# Nanobody design review: angiotensin-converting enzyme 2

The target is a sequence annotated as angiotensin-converting enzyme 2 from Spermatophyta, possibly a single domain.

Target sequence: MENVSAASYVRMVQYLIEKCLVYNMNEQECVAALSKHANIQPVIVATIWKELKKENKDFFKSYLRKMEDMRIVDEDDE

Starting nanobody, numbered sequentially along the chain: QVQLQESGGGLVQAGGSLRLSCAVSGSMAKQFWFGWYRQAPGKQREFVASITTIEINIYRDSVKGRFTISRDNAKNTVYLQMNSLKPEDTAVYYCNAFWVPDYRPPEIIYYWGQGTQVTVSS

This is the structural model for those sequences.
Amino acid sequence: MENVSAASYVRMVQYLIEKCLVYNMNEQECVAALSKHANIQPVIVATIWKELKKENKDFFKSYLRKMEDMRIVDEDDE
Amino acid sequence: QVQLQESGGGLVQAGGSLRLSCAVSGSMAKQFWFGWYRQAPGKQREFVASITTIEINIYRDSVKGRFTISRDNAKNTVYLQMNSLKPEDTAVYYCNAFWVPDYRPPEIIYYWGQGTQVTVSS
Repeated sequence: MENVSAASYVRMVQYLIEKCLVYNMNEQECVAALSKHANIQPVIVATIWKELKKENKDFFKSYLRKMEDMRIVDEDDE
Repeated sequence: QVQLQESGGGLVQAGGSLRLSCAVSGSMAKQFWFGWYRQAPGKQREFVASITTIEINIYRDSVKGRFTISRDNAKNTVYLQMNSLKPEDTAVYYCNAFWVPDYRPPEIIYYWGQGTQVTVSS
């Protein structure tokens, strides 16, 4: 009854990756957070993260630009 | 609890278009991903598309470029626009919601509509 198919497991990891994205995490931070807090193998997180980026290029382009802007604000201008 | 009601199915000729609607009621809609699955007779239910809380869209490869998932938050409705329909798209289409309420361990929880028939004639 509670068997998780491979497809359902992928959907679960995608959902959790989106939660990491809401917290402005990069790939390494997502991998670390999900492996530590949800006990998901790092290679699985990294693979799915990269596939989401490939399938959603416009979203991730804007996302990465927003993260760079946030880093500039947090760092002293030099 | 979330309740899902599909509409918009029907009979259409190959090459035609249909727009499916899924009325969403109940609590916590902002936490859920919404999507569409389909099931043809004698086959397993298969993923079609999802729209996430931050509007990342995910599609089955065989429908990319032909189907578009969207949502209207004011109407609490999720849509599947189906263009360039093929006989192989014939199936019962199910609206779906899911979320992962806990991560220790993470468990996915699904909610399903009752389905709407789409029939594509050649």

Every structure here, and every gain, loss or lack of change in binding, is estimated by computation rather than measured.

## Round 1: Position 54

Replacing Ile54 with Leu in the binder's CDR2 is predicted to boost binding greatly. Leucine keeps the backbone hydrogen bond to target Glu18 and the packing against Glu18, Leu21 and Phe59, and also reaches Val22. Branching farther from the backbone probably suits this largely hydrophobic patch. The variant becomes the current lead.

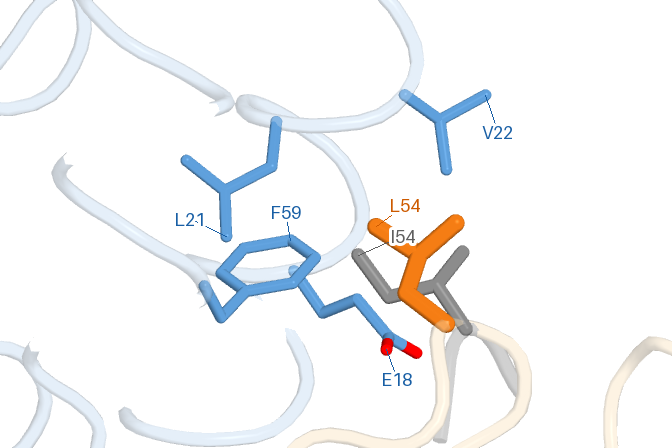
Ile54 to Leu, with the old side chain gray, the new one orange, and target Glu18, Leu21, Val22 and Phe59 blue. The close-ups each come from a single predicted structure, whose polar contacts are dashed; only those that persist from model to model count as bonds in the text.

## Round 2: Positions 56 and 58

Ile56 to Leu and Ile58 to Phe, both in CDR2, are together predicted to impair binding. Position 56 still lies against target Asn56 and Phe59, and position 58 against target Gln14 and Leu52. These unchanged partners do not explain the decline, and the pair is dropped.

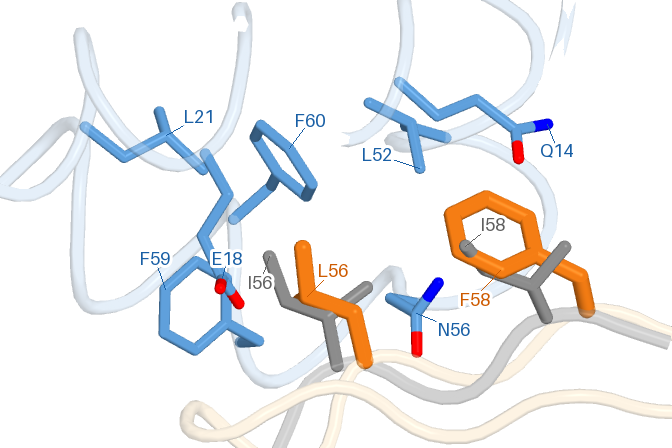
Ile56 to Leu and Ile58 to Phe near target Gln14, Leu52, Asn56 and Phe59.

## Round 3: Positions 54, 100 and 107

Leu54 to Val, with Val100 to Leu and Glu107 to Arg in CDR3, is predicted to be very damaging, leaving no reliable binding arrangement. In the current lead, Val100 rests on target Met12 and Tyr15, while Glu107 only grazes that methionine. Shortening Leu54 may sacrifice hydrophobic packing, but the three effects cannot be separated.

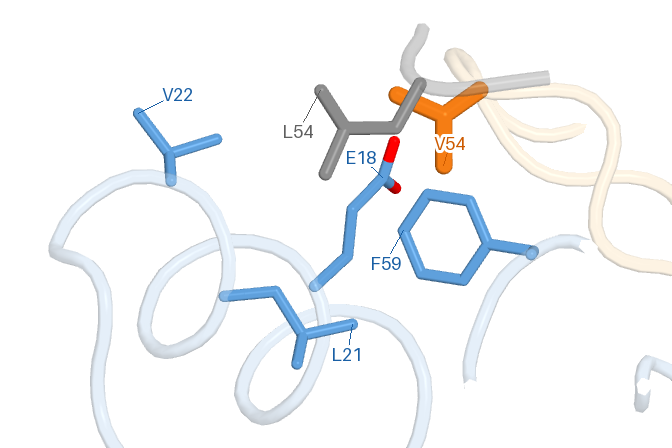
Leu54 to Val beside target Glu18, Leu21, Val22 and Phe59.

## Round 4: Position 54

Leu54 to Gly alone is predicted to diminish binding sharply, and the binder can no longer be placed with confidence. Glycine has no side chain to cover target Leu21, Val22 and Phe59, and it makes loops more flexible. Leu54 therefore appears to be an anchor.

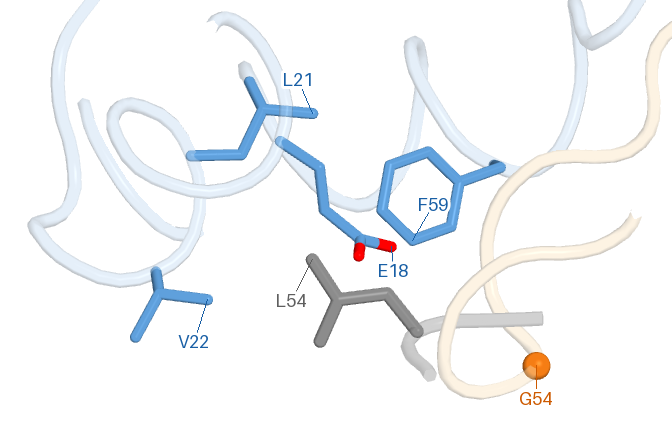
Leu54 to Gly, overlaid on the earlier pose, with target Glu18, Leu21, Val22 and Phe59.

## Round 5: Positions 56, 98 and 103

The combination of Ile56 to Val, Phe98 to Trp and Tyr103 to Asp is predicted to be very harmful, and no dependable complex emerges. Beforehand, Ile56 meets target Asn56 and Phe59, Phe98 meets target Arg11 and Tyr15, and Tyr103 meets target His37. Disturbed packing at any of these CDR2 and CDR3 sites could be responsible.

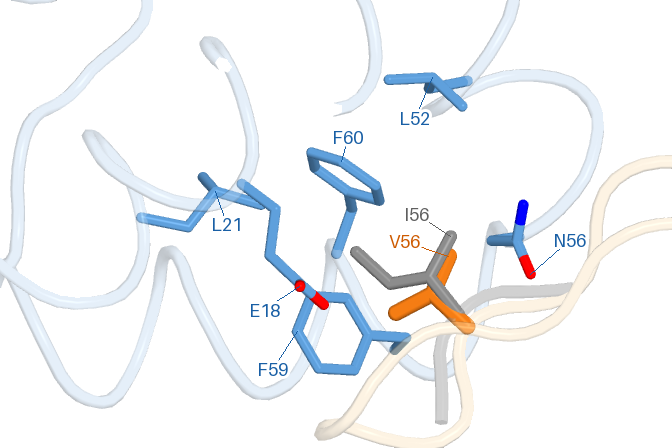
Ile56 to Val, overlaid on the earlier pose, near target Asn56 and Phe59.

## Round 6: Positions 56, 99 and 110

With Ile56 to Leu, Trp99 to Arg and Tyr110 to Glu, the modelled interface improves. In CDR3, Glu110 trades a hydrogen bond to target Ser8 for a salt bridge with target Arg11, and Arg99 lies against target Tyr15 as the tryptophan did. Position 56 keeps its partners.

Binder Tyr37 and Val100 gain hydrogen bonds to target Arg11 and Tyr15 respectively, while binder Gln31, Phe47 and Tyr103 each lose a contact. The new charge pair is a plausible contributor, though it is not isolated. All three replacements enter the current lead.

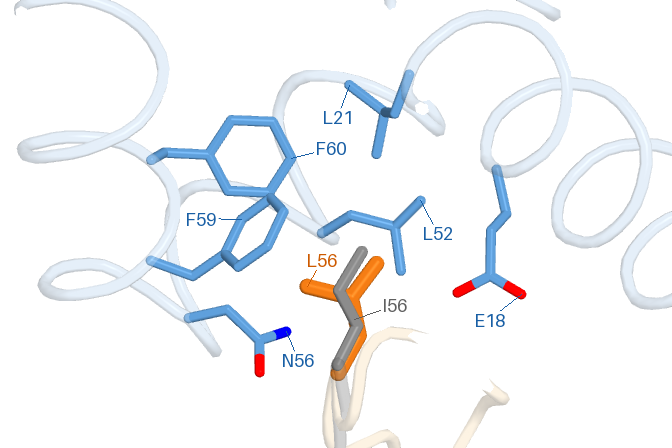
Ile56 to Leu among target Glu18, Leu52, Asn56 and Phe59.

## Round 7: Positions 52 and 106

Thr52 to Gly in CDR2 and Pro106 to Leu in CDR3 are jointly predicted to be advantageous. Glycine gives up a hydrogen bond to target Glu18, against which binder Leu56 now settles. Where proline only brushed target Met12, leucine packs against both Met12 and Ile40, and this hydrophobic contact may outweigh the lost bond. Both replacements are carried forward.

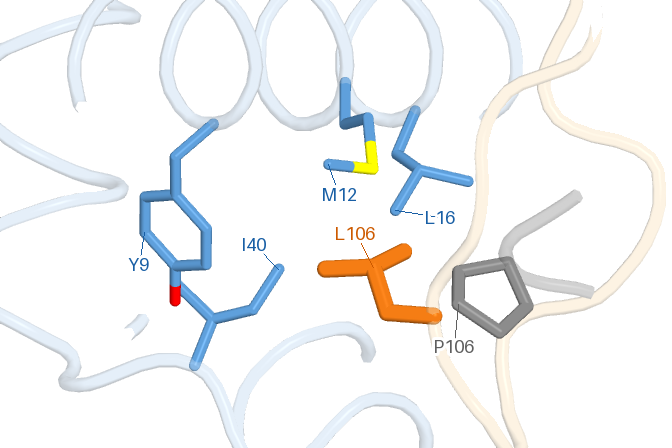
Pro106 to Leu with target Tyr9, Met12, Leu16 and Ile40.

## Round 8: Positions 52 and 103

Gly52 to Arg plus Tyr103 to Ile is predicted to impair binding severely. The binder docks differently: position 52 leaves target Glu18 to pair with target Glu29 and the Asn24 backbone, close to the like charge of Arg71. Position 103 loses its hold on target His37 and Ala38. Arginine may be too bulky for the original site.

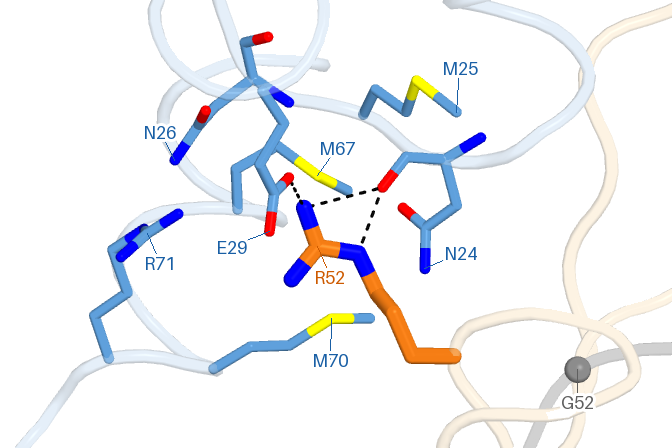
Gly52 to Arg, with the old binder overlaid on the new pose, near target Asn24, Glu29 and Arg71.

## Round 9: Positions 33 and 103

After Trp33 to Gly in CDR1 and Tyr103 to Ile, the modelled interface deteriorates. Tryptophan spans target Gln14, Tyr15 and Glu18 and hydrogen-bonds to the last, whereas glycine hardly reaches Tyr15. Ile103 retains target His37 and Ala38 and adds Leu16, so the missing indole ring is the likelier cause.

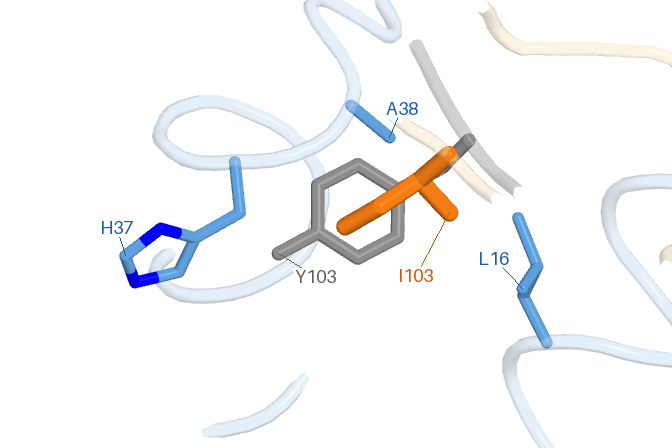
Tyr103 to Ile beside target Leu16, His37 and Ala38.

## Round 10: Positions 96, 103 and 104

Asn96 to Thr, Tyr103 to Thr and Arg104 to Ala, all in CDR3, are predicted to be highly damaging. Position 96 stays at the fringe of target Arg11. The shorter residues at 103 and 104 let go of target Lys36, His37 and Ala38. The binder shifts, and its Trp33 leaves target Tyr15 and Glu18, suggesting that this loop helps position the whole interface.

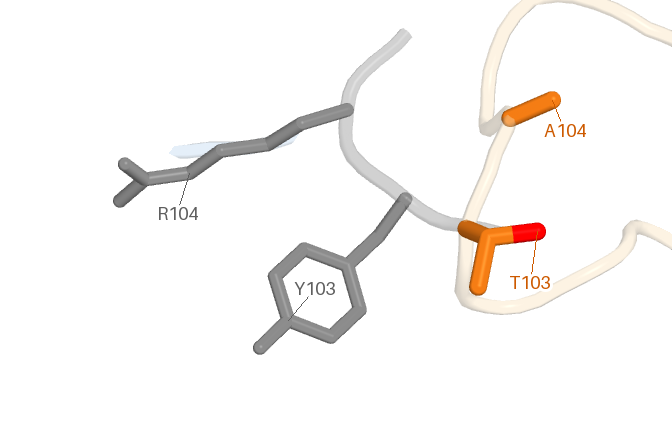
Tyr103 to Thr and Arg104 to Ala, with the old binder overlaid on the new pose and no target residue near enough to draw.

## Round 11: Position 54

On its own, Leu54 to Phe is predicted to be harmful. The ring touches the same target residues, Glu18, Leu21, Val22 and Phe59, and the backbone hydrogen bond survives. The contacts offer no clear explanation, though a rigid ring may fit the patch less well than leucine.

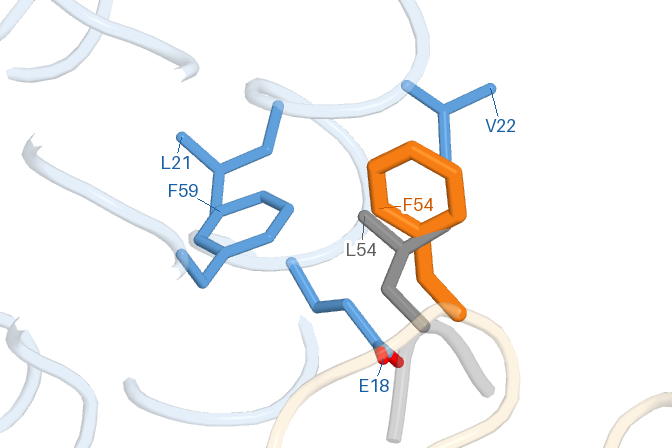
Leu54 to Phe against target Glu18, Leu21, Val22 and Phe59.

## Round 12: Positions 57, 99 and 106

Asn57 to Gln, Arg99 to Val and Leu106 to Ile are predicted to be tolerated, with little net change. Gln57 keeps a backbone hydrogen bond to target Asn56, which needs no particular side chain. Val99 still meets target Tyr15, and Ile106 adds target Ala38 to Met12 and Ile40. The current lead is retained.

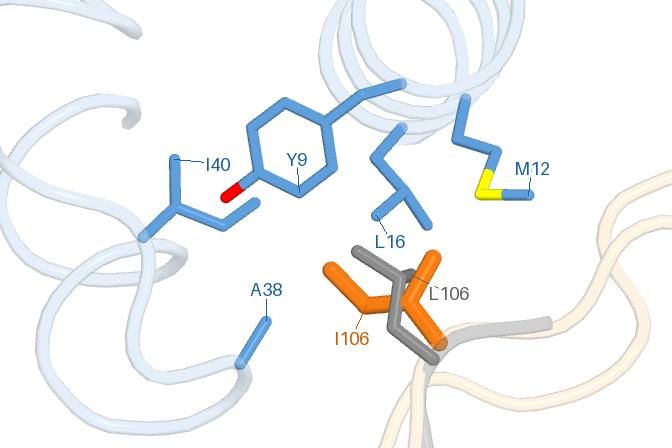
Leu106 to Ile near target Met12, Ala38 and Ile40.

## Round 13: Positions 53 and 54

Together, Thr53 to Tyr and Leu54 to Arg are predicted to diminish binding greatly, with no trustworthy pose remaining. In the current lead, Thr53 hydrogen-bonds to target Glu18 through both backbone and side chain. Losing that compact donor, or putting a charge on the hydrophobic patch beneath Leu54, could account for the result.

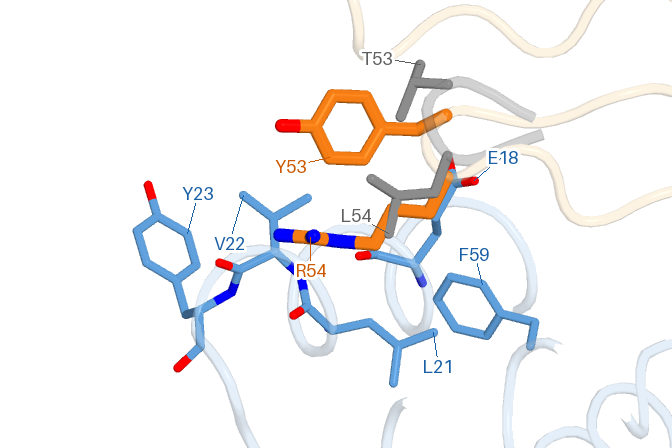
Thr53 to Tyr and Leu54 to Arg, overlaid on the earlier pose, with target Glu18, Leu21, Val22 and Phe59.

## Round 14: Positions 33 and 55

With binder Trp33 to His and binder Glu55 to His, the modelled interface deteriorates markedly. His33 still packs against target Gln14, Tyr15 and Glu18, but that glutamate loses its hydrogen bonds from the side chains at binder positions 33 and 53. Position 55 is peripheral before and after, so the thinner bonding around target Glu18 seems the better explanation.

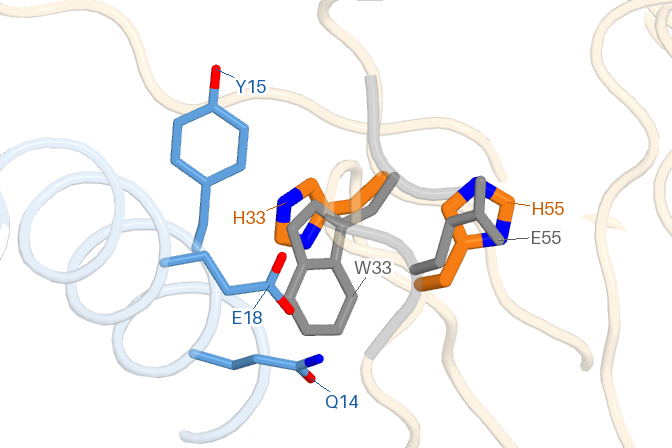
Trp33 to His and Glu55 to His with target Gln14, Tyr15 and Glu18.

## Round 15: Positions 53, 54 and 108

Thr53 to Asn, Leu54 to Tyr and Ile108 to Asn are predicted to be severely harmful as a set, and the binder's placement becomes uncertain. They alter a hydrogen-bond partner of target Glu18 and introduce polar groups where aliphatic side chains covered target Leu21, Val22, Phe59 and Met12. Any of these could contribute.

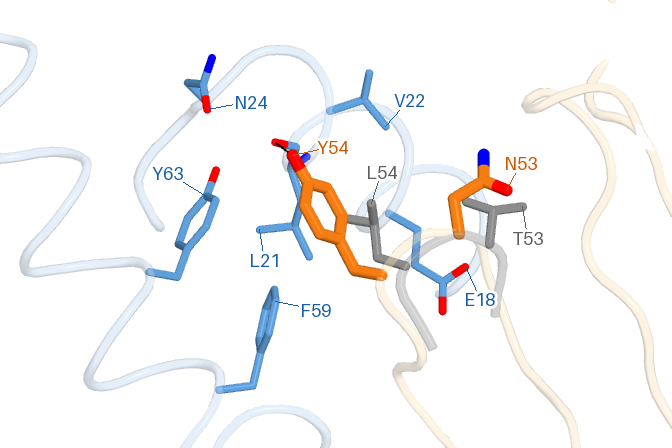
Thr53 to Asn and Leu54 to Tyr near target Glu18, Leu21, Val22 and Phe59.

## Round 16: Positions 54, 58 and 106

Combining Leu54 to Phe, Ile58 to Gly and Leu106 to Glu is predicted to impair binding strongly. Phe54 keeps leucine's partners, but position 58 releases target Gln14 and Leu52, and position 106 releases target Met12 and Ile40. Binder Arg104 also loses its hydrogen bonds. Since Phe54 alone costs less, the missing side chain at 58, the charge at 106, or both probably add to the damage.

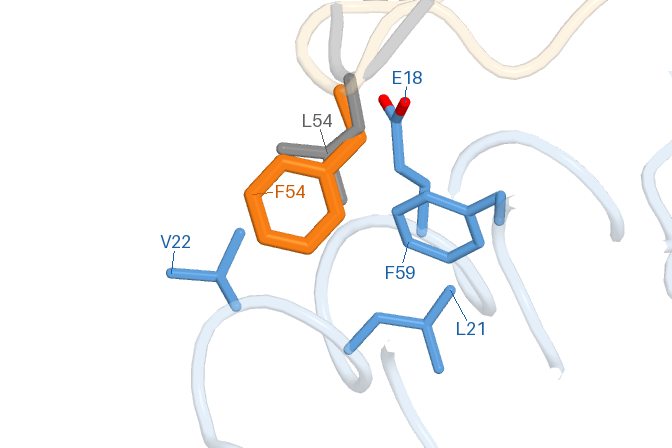
Leu54 to Phe beside target Glu18, Leu21, Val22 and Phe59.

## Round 17: Position 56

The single replacement Leu56 to Arg is predicted to be very damaging. Leucine sits against target Glu18, Asn56 and Phe59, whereas the variant adopts another pose with its arginine near the similarly charged target Arg71. The original site apparently cannot accommodate a long, charged side chain, despite the nearby glutamate.

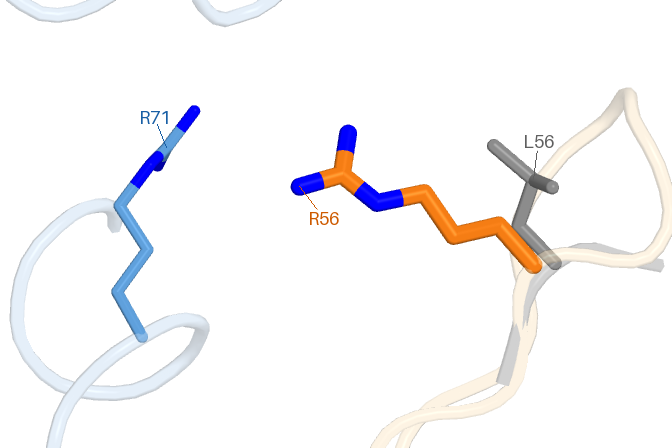
Leu56 to Arg, with the old binder overlaid on the new pose, near target Arg71.

## Round 18: Position 96

Asn96 to Glu, at the base of CDR3, is predicted to diminish binding substantially. A glancing contact with target Arg11 becomes a salt bridge, yet binder Tyr103 loses target Ala38, and binder Arg104 loses the target backbone at Lys36 and His37. The new pairing may pull the loop away from more valuable contacts.

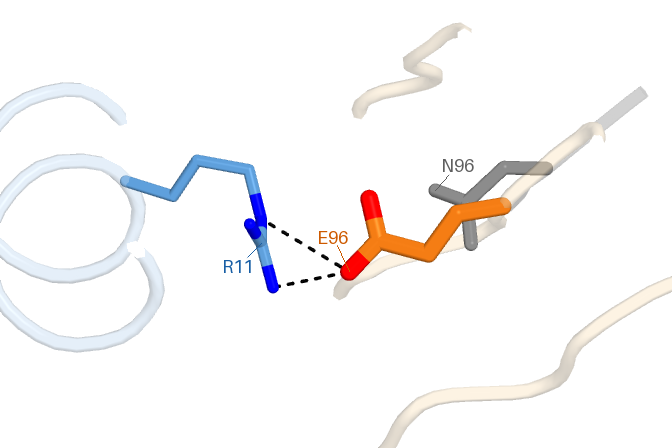
Asn96 to Glu next to target Arg11.

## Round 19: Position 98

Phe98 to Tyr in CDR3 is predicted to be harmless, leaving binding about the same. The ring still rests against target Arg11 and Tyr15. A new hydrogen bond to the Arg11 backbone may merely offset the cost of removing the hydroxyl from water. The replacement is not carried forward.

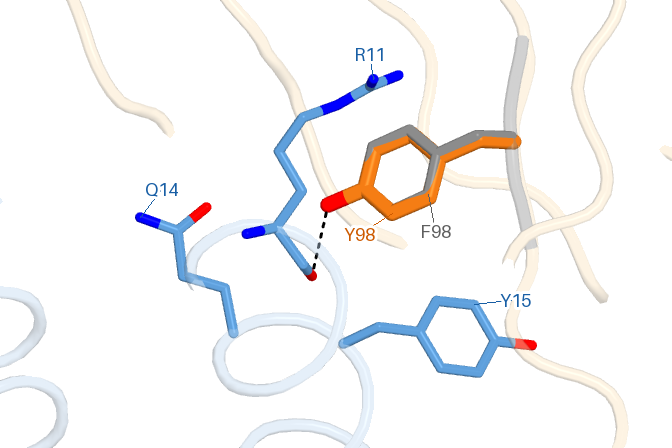
Phe98 to Tyr with target Arg11, Gln14 and Tyr15.

## The final design

The best design overall comes from round 7 and carries Thr52 to Gly, Ile54 to Leu, Ile56 to Leu, Trp99 to Arg, Pro106 to Leu and Tyr110 to Glu. Its interface is confidently modelled, and its predicted binding is far better than that of the starting nanobody.

Final sequence: QVQLQESGGGLVQAGGSLRLSCAVSGSMAKQFWFGWYRQAPGKQREFVASIGTLELNIYRDSVKGRFTISRDNAKNTVYLQMNSLKPEDTAVYYCNAFRVPDYRPLEIIEYWGQGTQVTVSS

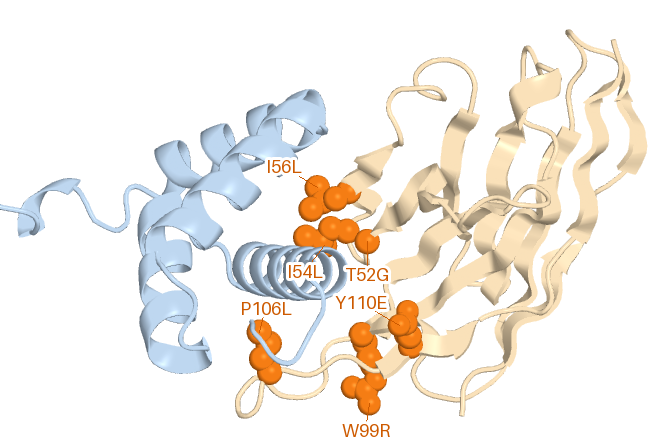
The final complex, with the target pale blue, the binder pale orange, and side chains that differ from the start as orange spheres.

## What this target wants from a binder

The predictions favor medium-sized aliphatic side chains in CDR2. The clearest case is Leu54 on target Leu21, Val22 and Phe59, where isoleucine, phenylalanine and glycine each fare worse. Leu56 and Ile58 extend that surface toward target Leu52. Target Glu18 appears best served by hydrogen bonds from binder Trp33 and Thr53, though neither is varied alone.

In CDR3, the favored designs have phenylalanine or tyrosine at 98, leucine or isoleucine at 106 against target Met12 and Ile40, and Tyr103 and Arg104 holding target Lys36 to Ala38. Binder Val100 and Ile108 add nonpolar cover for target Met12, and binder Glu110 pairs with target Arg11, although their individual value is untested. Position 99 accepts arginine or valine.

The predictions argue against arginine at 56, glutamate at 96 and, less directly, against stripping or charging the other packing side chains. An added salt bridge or hydrogen bond is no guarantee of better predicted binding, particularly when established contacts are lost elsewhere.